Reading side-chain swaps in a minibinder for a RimJ/RimL acetyltransferase

The target is a RimJ/RimL family protein N-acetyltransferase from Desulfoluna.

Target sequence: MDLISSRLRFRPMEEQDRRFMQRFLSDGELTRWLPVDYPCPIEQVHLHVDRRLEHWDQYGFGTFVLEELHGREPVGYCGLEHVVESPFIDLRYGLIQTVQGRGLAFEAAMRLVLYGFQGLQLPRIYGAAMPENRASVAVLTKVGMRPDKRFDCYGSNLFTASVDRATFEQAILAGVEQGT

Starting minibinder: PRVLPSELLNKMTIEFFAAKAELERRGVGKEEEKRLLKKVYKKLKKKYWKEAEEEEEEERRRQ

Predicted structure:
Amino acid sequence: MDLISSRLRFRPMEEQDRRFMQRFLSDGELTRWLPVDYPCPIEQVHLHVDRRLEHWDQYGFGTFVLEELHGREPVGYCGLEHVVESPFIDLRYGLIQTVQGRGLAFEAAMRLVLYGFQGLQLPRIYGAAMPENRASVAVLTKVGMRPDKRFDCYGSNLFTASVDRATFEQAILAGVEQGT
Amino acid sequence: PRVLPSELLNKMTIEFFAAKAELERRGVGKEEEKRLLKKVYKKLKKKYWKEAEEEEEEERRRQ
Repeated sequence: MDLISSRLRFRPMEEQDRRFMQRFLSDGELTRWLPVDYPCPIEQVHLHVDRRLEHWDQYGFGTFVLEELHGREPVGYCGLEHVVESPFIDLRYGLIQTVQGRGLAFEAAMRLVLYGFQGLQLPRIYGAAMPENRASVAVLTKVGMRPDKRFDCYGSNLFTASVDRATFEQAILAGVEQGT
Repeated sequence: PRVLPSELLNKMTIEFFAAKAELERRGVGKEEEKRLLKKVYKKLKKKYWKEAEEEEEEERRRQ
């Protein structure tokens, strides 16, 4: 079950994507602003990939690999997953450096949030970013998230936020009326 | 996709937050709170997935 945005194809992560994810999660520049444990030892990278694949197997949703519509090479990932040992479902994403700065992170995040509310019927979606990662904080804010300190699973030093379905749907309605 | 129905996920989340608030009111430390909330979540997950399965079974009988 693939998703599509104006510039991206979202393909469910599969075993063949392990090599791409390994390269991504081992890259110091790509992982500079991710939560602790990145870049990480190869064994933990494999465990991380295994968990993403297991989430798909267990729940039928998870992390997508991103491709530009006319490209066939992975350019990033974006997904919704259960946060371990908690009731939270959070948004996760990352892009390789060559496609950053083009609004693709926001485009991917918005498409996933829409899928989570409309396709999965989620009542609320969470997100977290290091406060210094201003681009990610902006993306989370632009998809409609507002600060939410109840989401503290990753520790206390992160910007944490959420948005509920009703608030998201009202923001879309307001934007459609203003843009008309 | 296999996800708790929105109403049940909301109920589970509300109970999780209620447990968190009670632990904080009692003044438990952060590490102990984290440990206890893992146990709370495990019980809530079992409860609400069982309820979801029962609702799905009941809906099937109506058809």

All structures and outcomes here are model predictions, and experiments could show different effects on binding.

What happens with methionine in place of the binder's Arg2? The candidate ranks far lower than the starting design, which remains the incumbent. Arg2 rests against the target's Tyr59, and their backbones share a hydrogen bond. Methionine could in principle keep that bond, yet the model finds no reliable placement for the binder, suggesting that arginine's side chain helps hold this end of the chain.

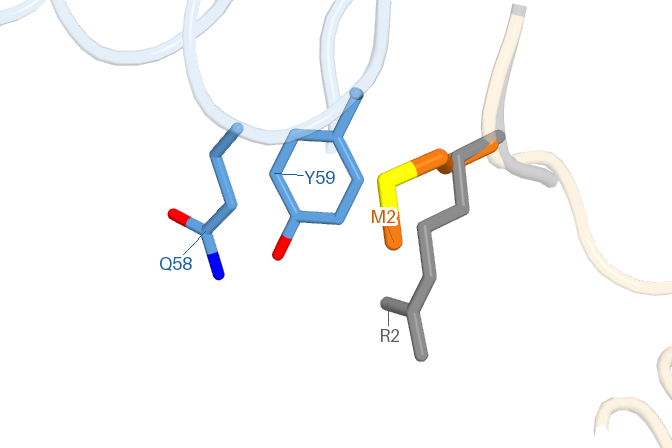
Methionine in place of Arg2 near the target's Gln58 and Tyr59, with the old side chain gray, the new one orange and target residues blue. In every panel, a dashed line is a polar contact in that particular model; some don't hold up in repeat predictions, and the text doesn't count them.

Next door in the binder's opening loop, how does serine in place of Pro1 fare? Predicted affinity decreases, and proline stays. Its ring lies against the target's Leu120, whereas serine only grazes Tyr59, Gly60, Tyr115 and Leu120. A small polar group is probably a poorer match for this largely nonpolar patch.

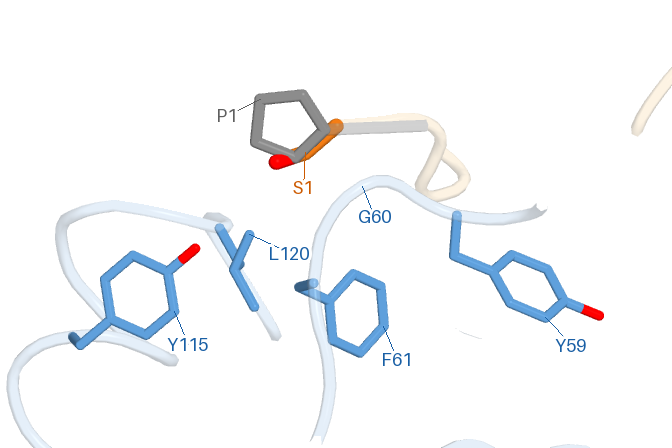
Serine in place of Pro1, with the target's Tyr59, Gly60, Phe61, Tyr115 and Leu120.

What about asparagine in place of Tyr41, on the binder's second helix? This swap is predicted to destabilize the complex severely and is dropped. Tyrosine covers the target's loop at Glu85, Ser86 and Pro87 and hydrogen-bonds to the Ser86 backbone. With asparagine, no dependable bound arrangement emerges. It can form hydrogen bonds too, but presumably lacks the reach and broad ring needed here.

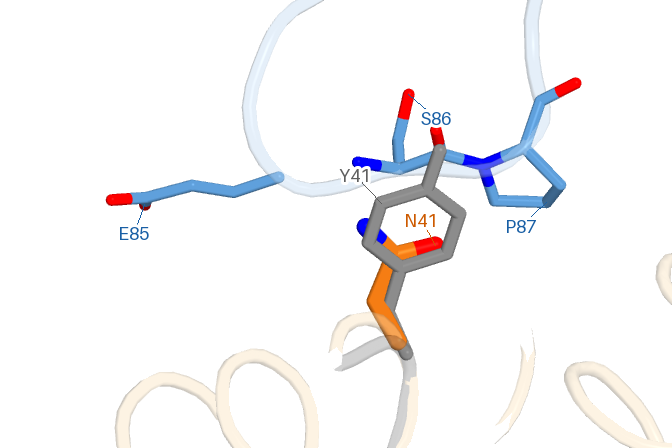
Asparagine in place of Tyr41, beside the target's Glu85, Ser86 and Pro87.

Does leucine in place of the binder's Val3 make a difference? The prediction is essentially unchanged, so the incumbent keeps valine. Both side chains touch the target's Phe61, and the longer leucine also reaches Leu120 and Leu122. The site seems to accept either hydrophobic residue, and touching more neighbors brings no clear gain.

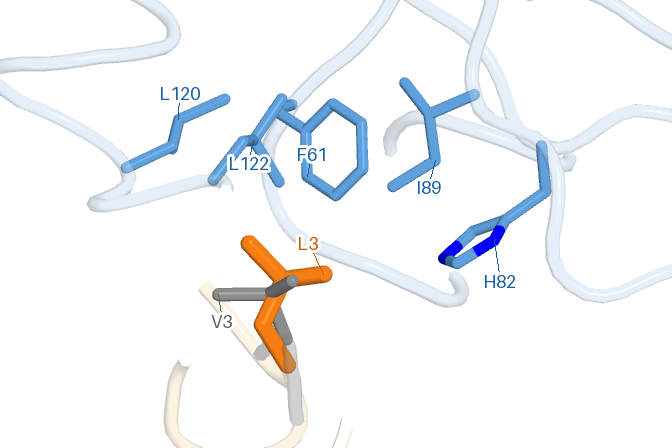
Leucine in place of Val3, among the target's Phe61, His82, Ile89, Leu120 and Leu122.

How does tyrosine in place of Phe16, on the binder's first helix, compare? It comes out ahead in the prediction and becomes the incumbent. Either ring sits against the target's Pro87 and Phe88, a natural setting for an aromatic side chain. The added hydroxyl finds no hydrogen-bond partner on the target, so the contacts leave the gain unexplained.

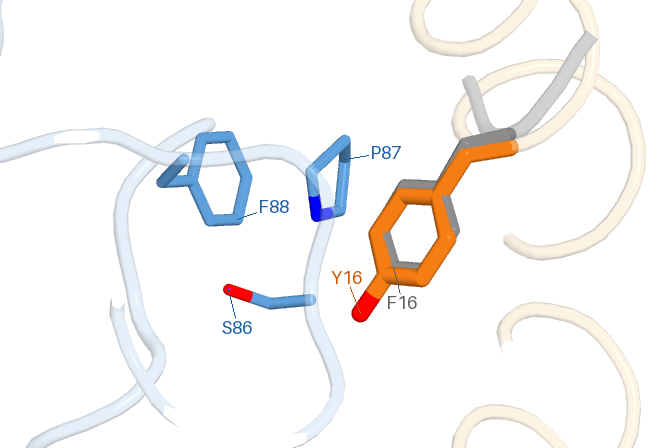
Tyrosine in place of Phe16, with the target's Ser86, Pro87 and Phe88.

What if the binder takes both phenylalanine in place of Pro1 and methionine in place of Thr13? Predicted affinity decreases sharply, and neither swap is kept. Phenylalanine gives up proline's contact with the target's Leu120 and finds no lasting substitute. Methionine keeps threonine's contact with the target's Pro87 and adds Phe88, while the binder's Arg2 loses its backbone bond to the target's Tyr59. The opening loop appears to loosen, but either swap could be responsible.

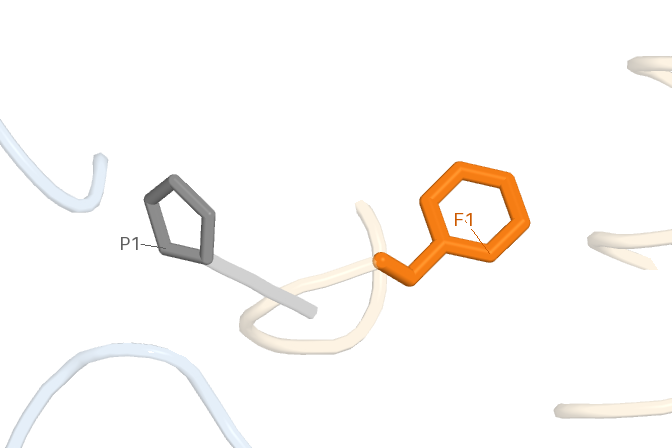
Phenylalanine in place of Pro1, with the old binder overlaid on the new pose and no target residue near enough to draw.

Where does glutamine in place of the binder's Leu9 lead? The candidate ranks higher and takes over as incumbent, carrying Tyr16 with it. Leucine leans on the target's Pro123. Glutamine preserves that contact and adds a hydrogen bond to the backbone of the target's Pro87. The likely advantage is that its methylene groups still pack while its amide tip satisfies a backbone carbonyl.

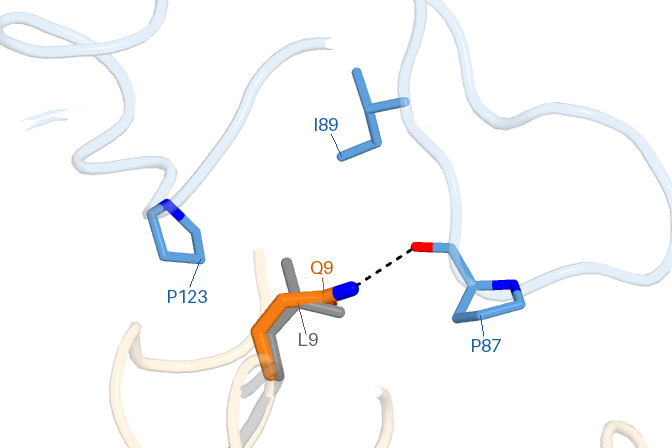
Glutamine in place of Leu9, near the target's Pro87, Ile89 and Pro123.

And tryptophan in place of the binder's Tyr41? It falls far behind in the prediction, so tyrosine stays. Tryptophan still covers the target's Glu85, Ser86 and Pro87, but the hydrogen bond to Ser86 disappears. Elsewhere, the binder's Thr13 and Phe17 settle against the target's Pro87, while its Gln9 loses the bond to that residue. The binder's Val3 and Asn10 also part from the target's Leu120 and Pro123, respectively. The larger ring, lacking a hydroxyl, may shift the whole binder.

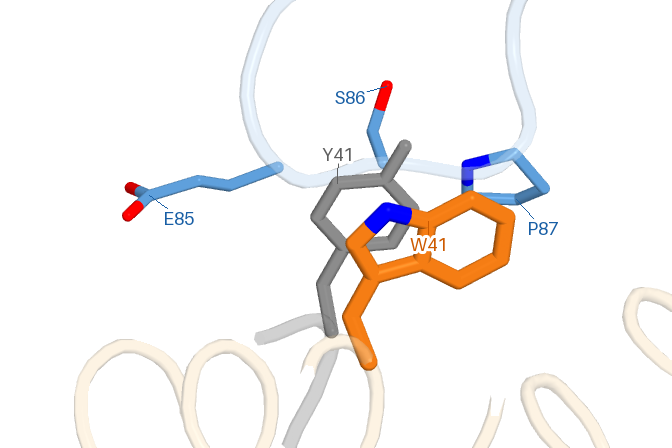
Tryptophan in place of Tyr41, against the target's Glu85, Ser86 and Pro87.

What does serine in place of Lys34 do on the binder's second helix? The candidate ranks about level with the incumbent, and lysine is retained. Neither residue makes a persistent contact with the target, which probably explains why losing both length and charge matters so little.

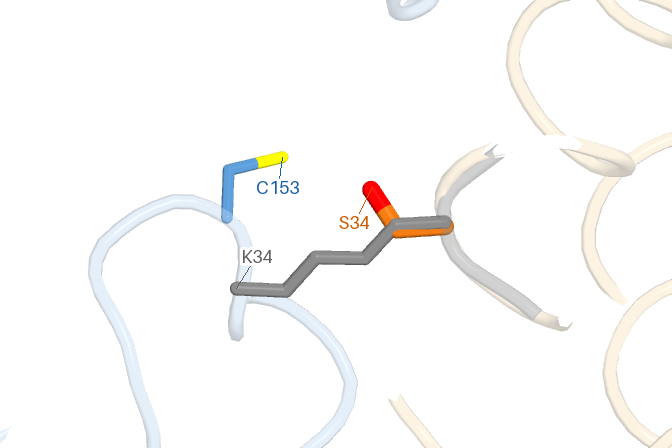
Serine in place of Lys34, with the target's Cys153.

Suppose the binder's first helix gets valine in place of Phe17 and arginine in place of Glu24? The pair is predicted to stabilize the complex, and both swaps enter the incumbent. Glu24 sits close to the target's Asp152, negative against negative, and arginine turns that pairing into a salt bridge. Valine keeps phenylalanine's contact with the target's Arg150 but lets go of Phe88.

Along the same helix, Thr13 now touches the target's Pro87, Tyr16 reaches Ser86, and Lys20 hydrogen-bonds to the Arg150 backbone. Both the charge reversal and a closer seating of the helix are plausible benefits, but neither swap is tested alone, so the credit cannot be divided.

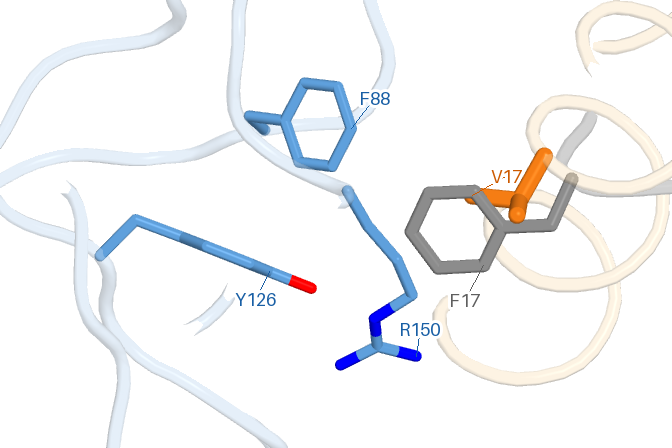
Valine in place of Phe17, with the target's Phe88, Tyr126 and Arg150.

How about asparagine in place of Ser6, early in the binder's first helix? Predicted affinity drops steeply, and the swap is discarded. Serine hydrogen-bonds to the target's Arg165, whereas asparagine lies against Pro123. The binder also loses the bonds from its Arg2 to the target's Tyr59 and from its Lys20 to the target's Arg150. Such distant losses suggest that the bulkier side chain pushes the helix out of position.

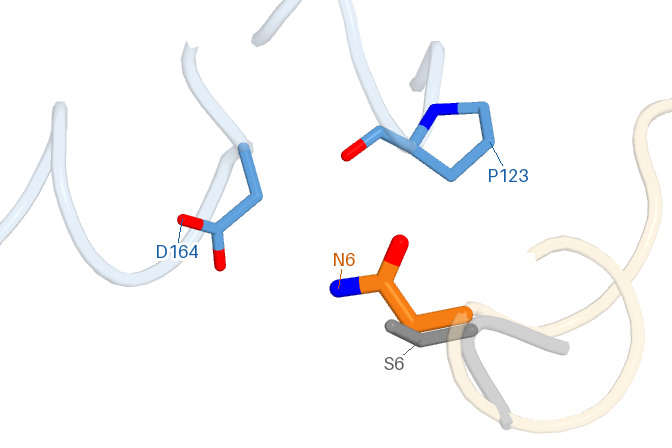
Asparagine in place of Ser6 near the target's Pro123 and Asp164, with the old binder overlaid on the new pose.

Does threonine in place of the binder's Val17 change anything? The two come out roughly even in the prediction, and valine remains. Threonine has nearly the same branched shape and meets the target's Arg150 as valine does. Shape may count for more than polarity here.

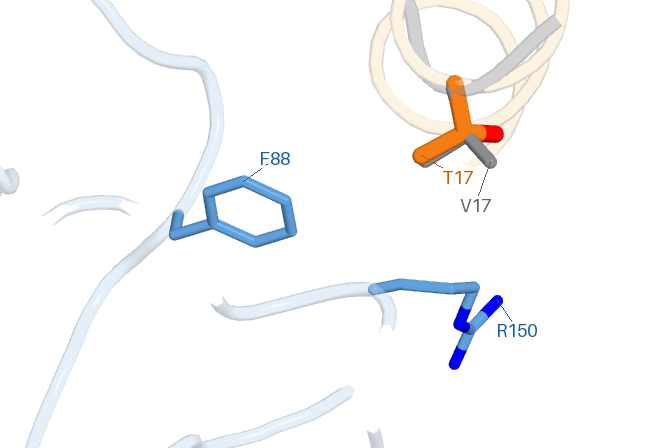
Threonine in place of Val17, beside the target's Phe88 and Arg150.

What follows from histidine in place of the binder's Thr13? The candidate ranks much lower, leaving the incumbent as it is. Threonine nestles against the target's Pro87, but histidine contacts Phe88 and Tyr126 instead. The binder's Gln9 loses its bond to the target's Pro87, and its Pro1 leaves the target's Leu120. The ring probably needs more room than this spot offers, which would also fit the earlier methionine result, though that candidate carries a second swap.

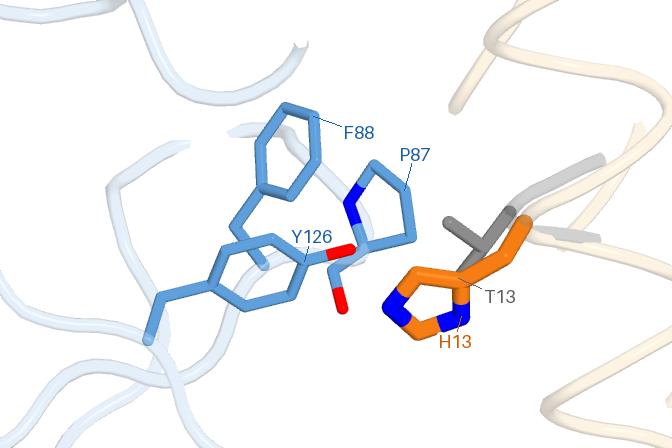
Histidine in place of Thr13, with the target's Pro87, Phe88 and Tyr126.

How does the binder fare with isoleucine in place of Gln9 and tyrosine in place of Arg24? Together they are predicted to destabilize the complex greatly, and both are set aside. The model gives no trustworthy pose from which to read new contacts. Chemically, isoleucine cannot supply glutamine's hydrogen bond to the target's Pro87, and tyrosine cannot form a salt bridge with the target's Asp152. Earlier designs dock without either interaction, so the new side chains may also fit poorly, but their effects cannot be separated.

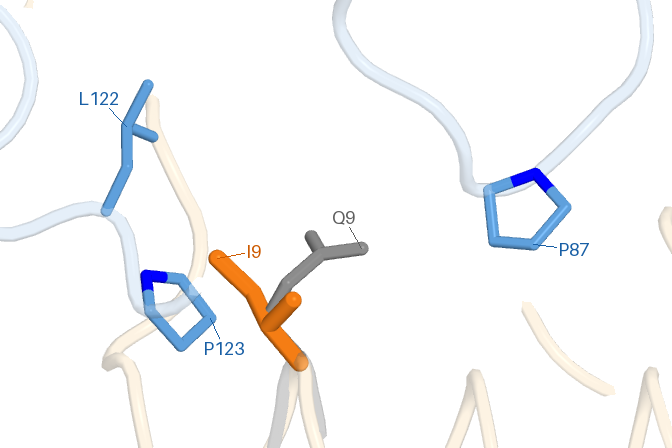
Isoleucine in place of Gln9 near the target's Pro87, Leu122 and Pro123, with the variant overlaid on the earlier design's pose.

What about alanine in place of the binder's Ser6? Predicted affinity holds about steady, and the incumbent keeps serine. Alanine gives up the hydrogen bond to the target's Arg165 and rests on Pro123. Asparagine makes the same trade at great cost, so small size, more than that bond, seems to be what this position needs.

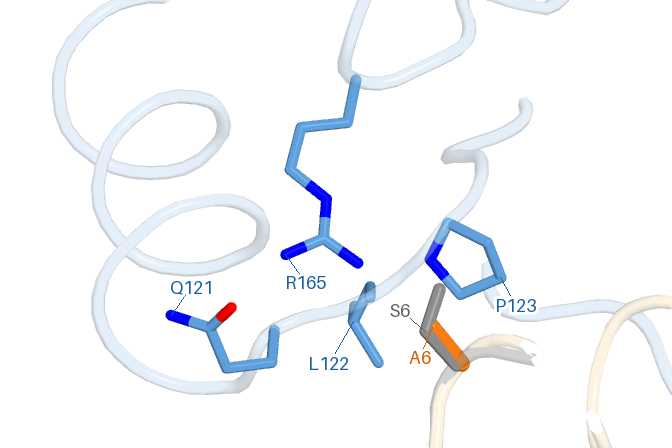
Alanine in place of Ser6, with the target's Gln121, Leu122, Pro123 and Arg165.

And alanine in place of the binder's Val17? It comes out behind in the prediction, so valine stays. Alanine no longer holds contact with the target's Arg150, and the binder's Thr13 and Tyr16 slip away from the target's Pro87 and Ser86, respectively. A lone methyl group is probably too little to support the helix here, whereas valine and threonine fill the space.

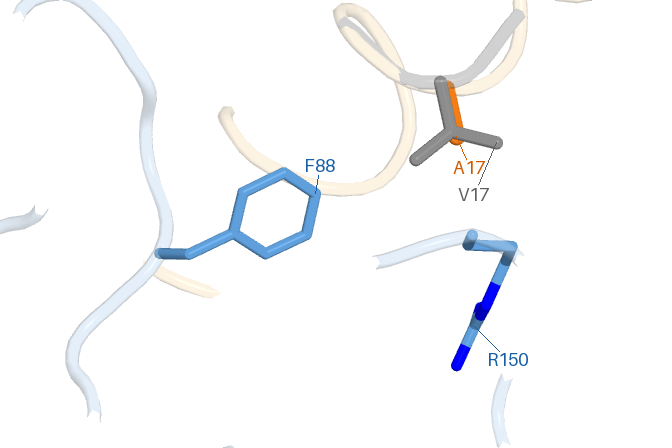
Alanine in place of Val17, near the target's Phe88 and Arg150.

The best design overall has tyrosine in place of Phe16, glutamine in place of Leu9, valine in place of Phe17 and arginine in place of Glu24. It ranks far higher than the starting binder, and its interface is predicted with confidence.

Final minibinder: PRVLPSELQNKMTIEYVAAKAELRRRGVGKEEEKRLLKKVYKKLKKKYWKEAEEEEEEERRRQ

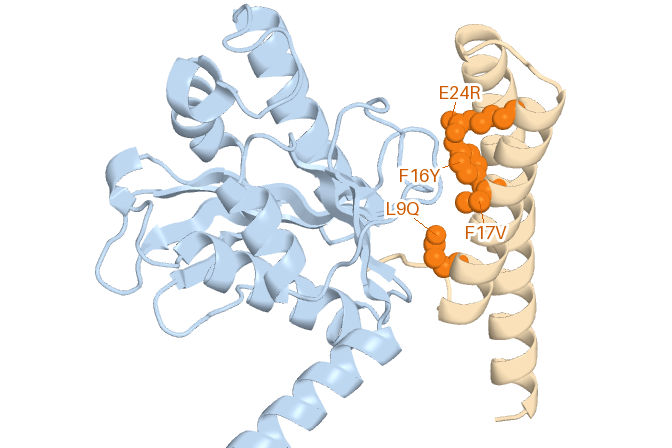
The whole final complex, with the target pale blue, the binder pale orange and side chains that differ from the start as orange spheres.

Against this target, the predictions favor a binder that closely surrounds the loop from Glu85 to Phe88. On the binder's first helix, that means glutamine at position 9 to bond with the loop's backbone, compact threonine at 13 and tyrosine at 16. On the second helix, it means tyrosine at 41 for both its ring and its hydroxyl, with Lys38, never varied, pairing with the target's Glu85.

Near the target's Arg150 and Asp152, the favored combination is a small branched residue at binder position 17 and positive side chains at 20 and 24, although Lys20 is never varied and Arg24 is never tested alone. At the other end, the predictions favor the binder's Pro1 and Arg2 against the target's Leu120 and Tyr59, valine or leucine at 3 against Phe61, and serine or alanine at 6. Binder position 34 appears tolerant.

The predictions argue against extra bulk at binder positions 6 and 13, trimming 17 to alanine, and replacing Pro1, Arg2 or Tyr41 with the residues tried. They also warn against swaps that gain a local contact while undoing hydrogen bonds elsewhere along the interface.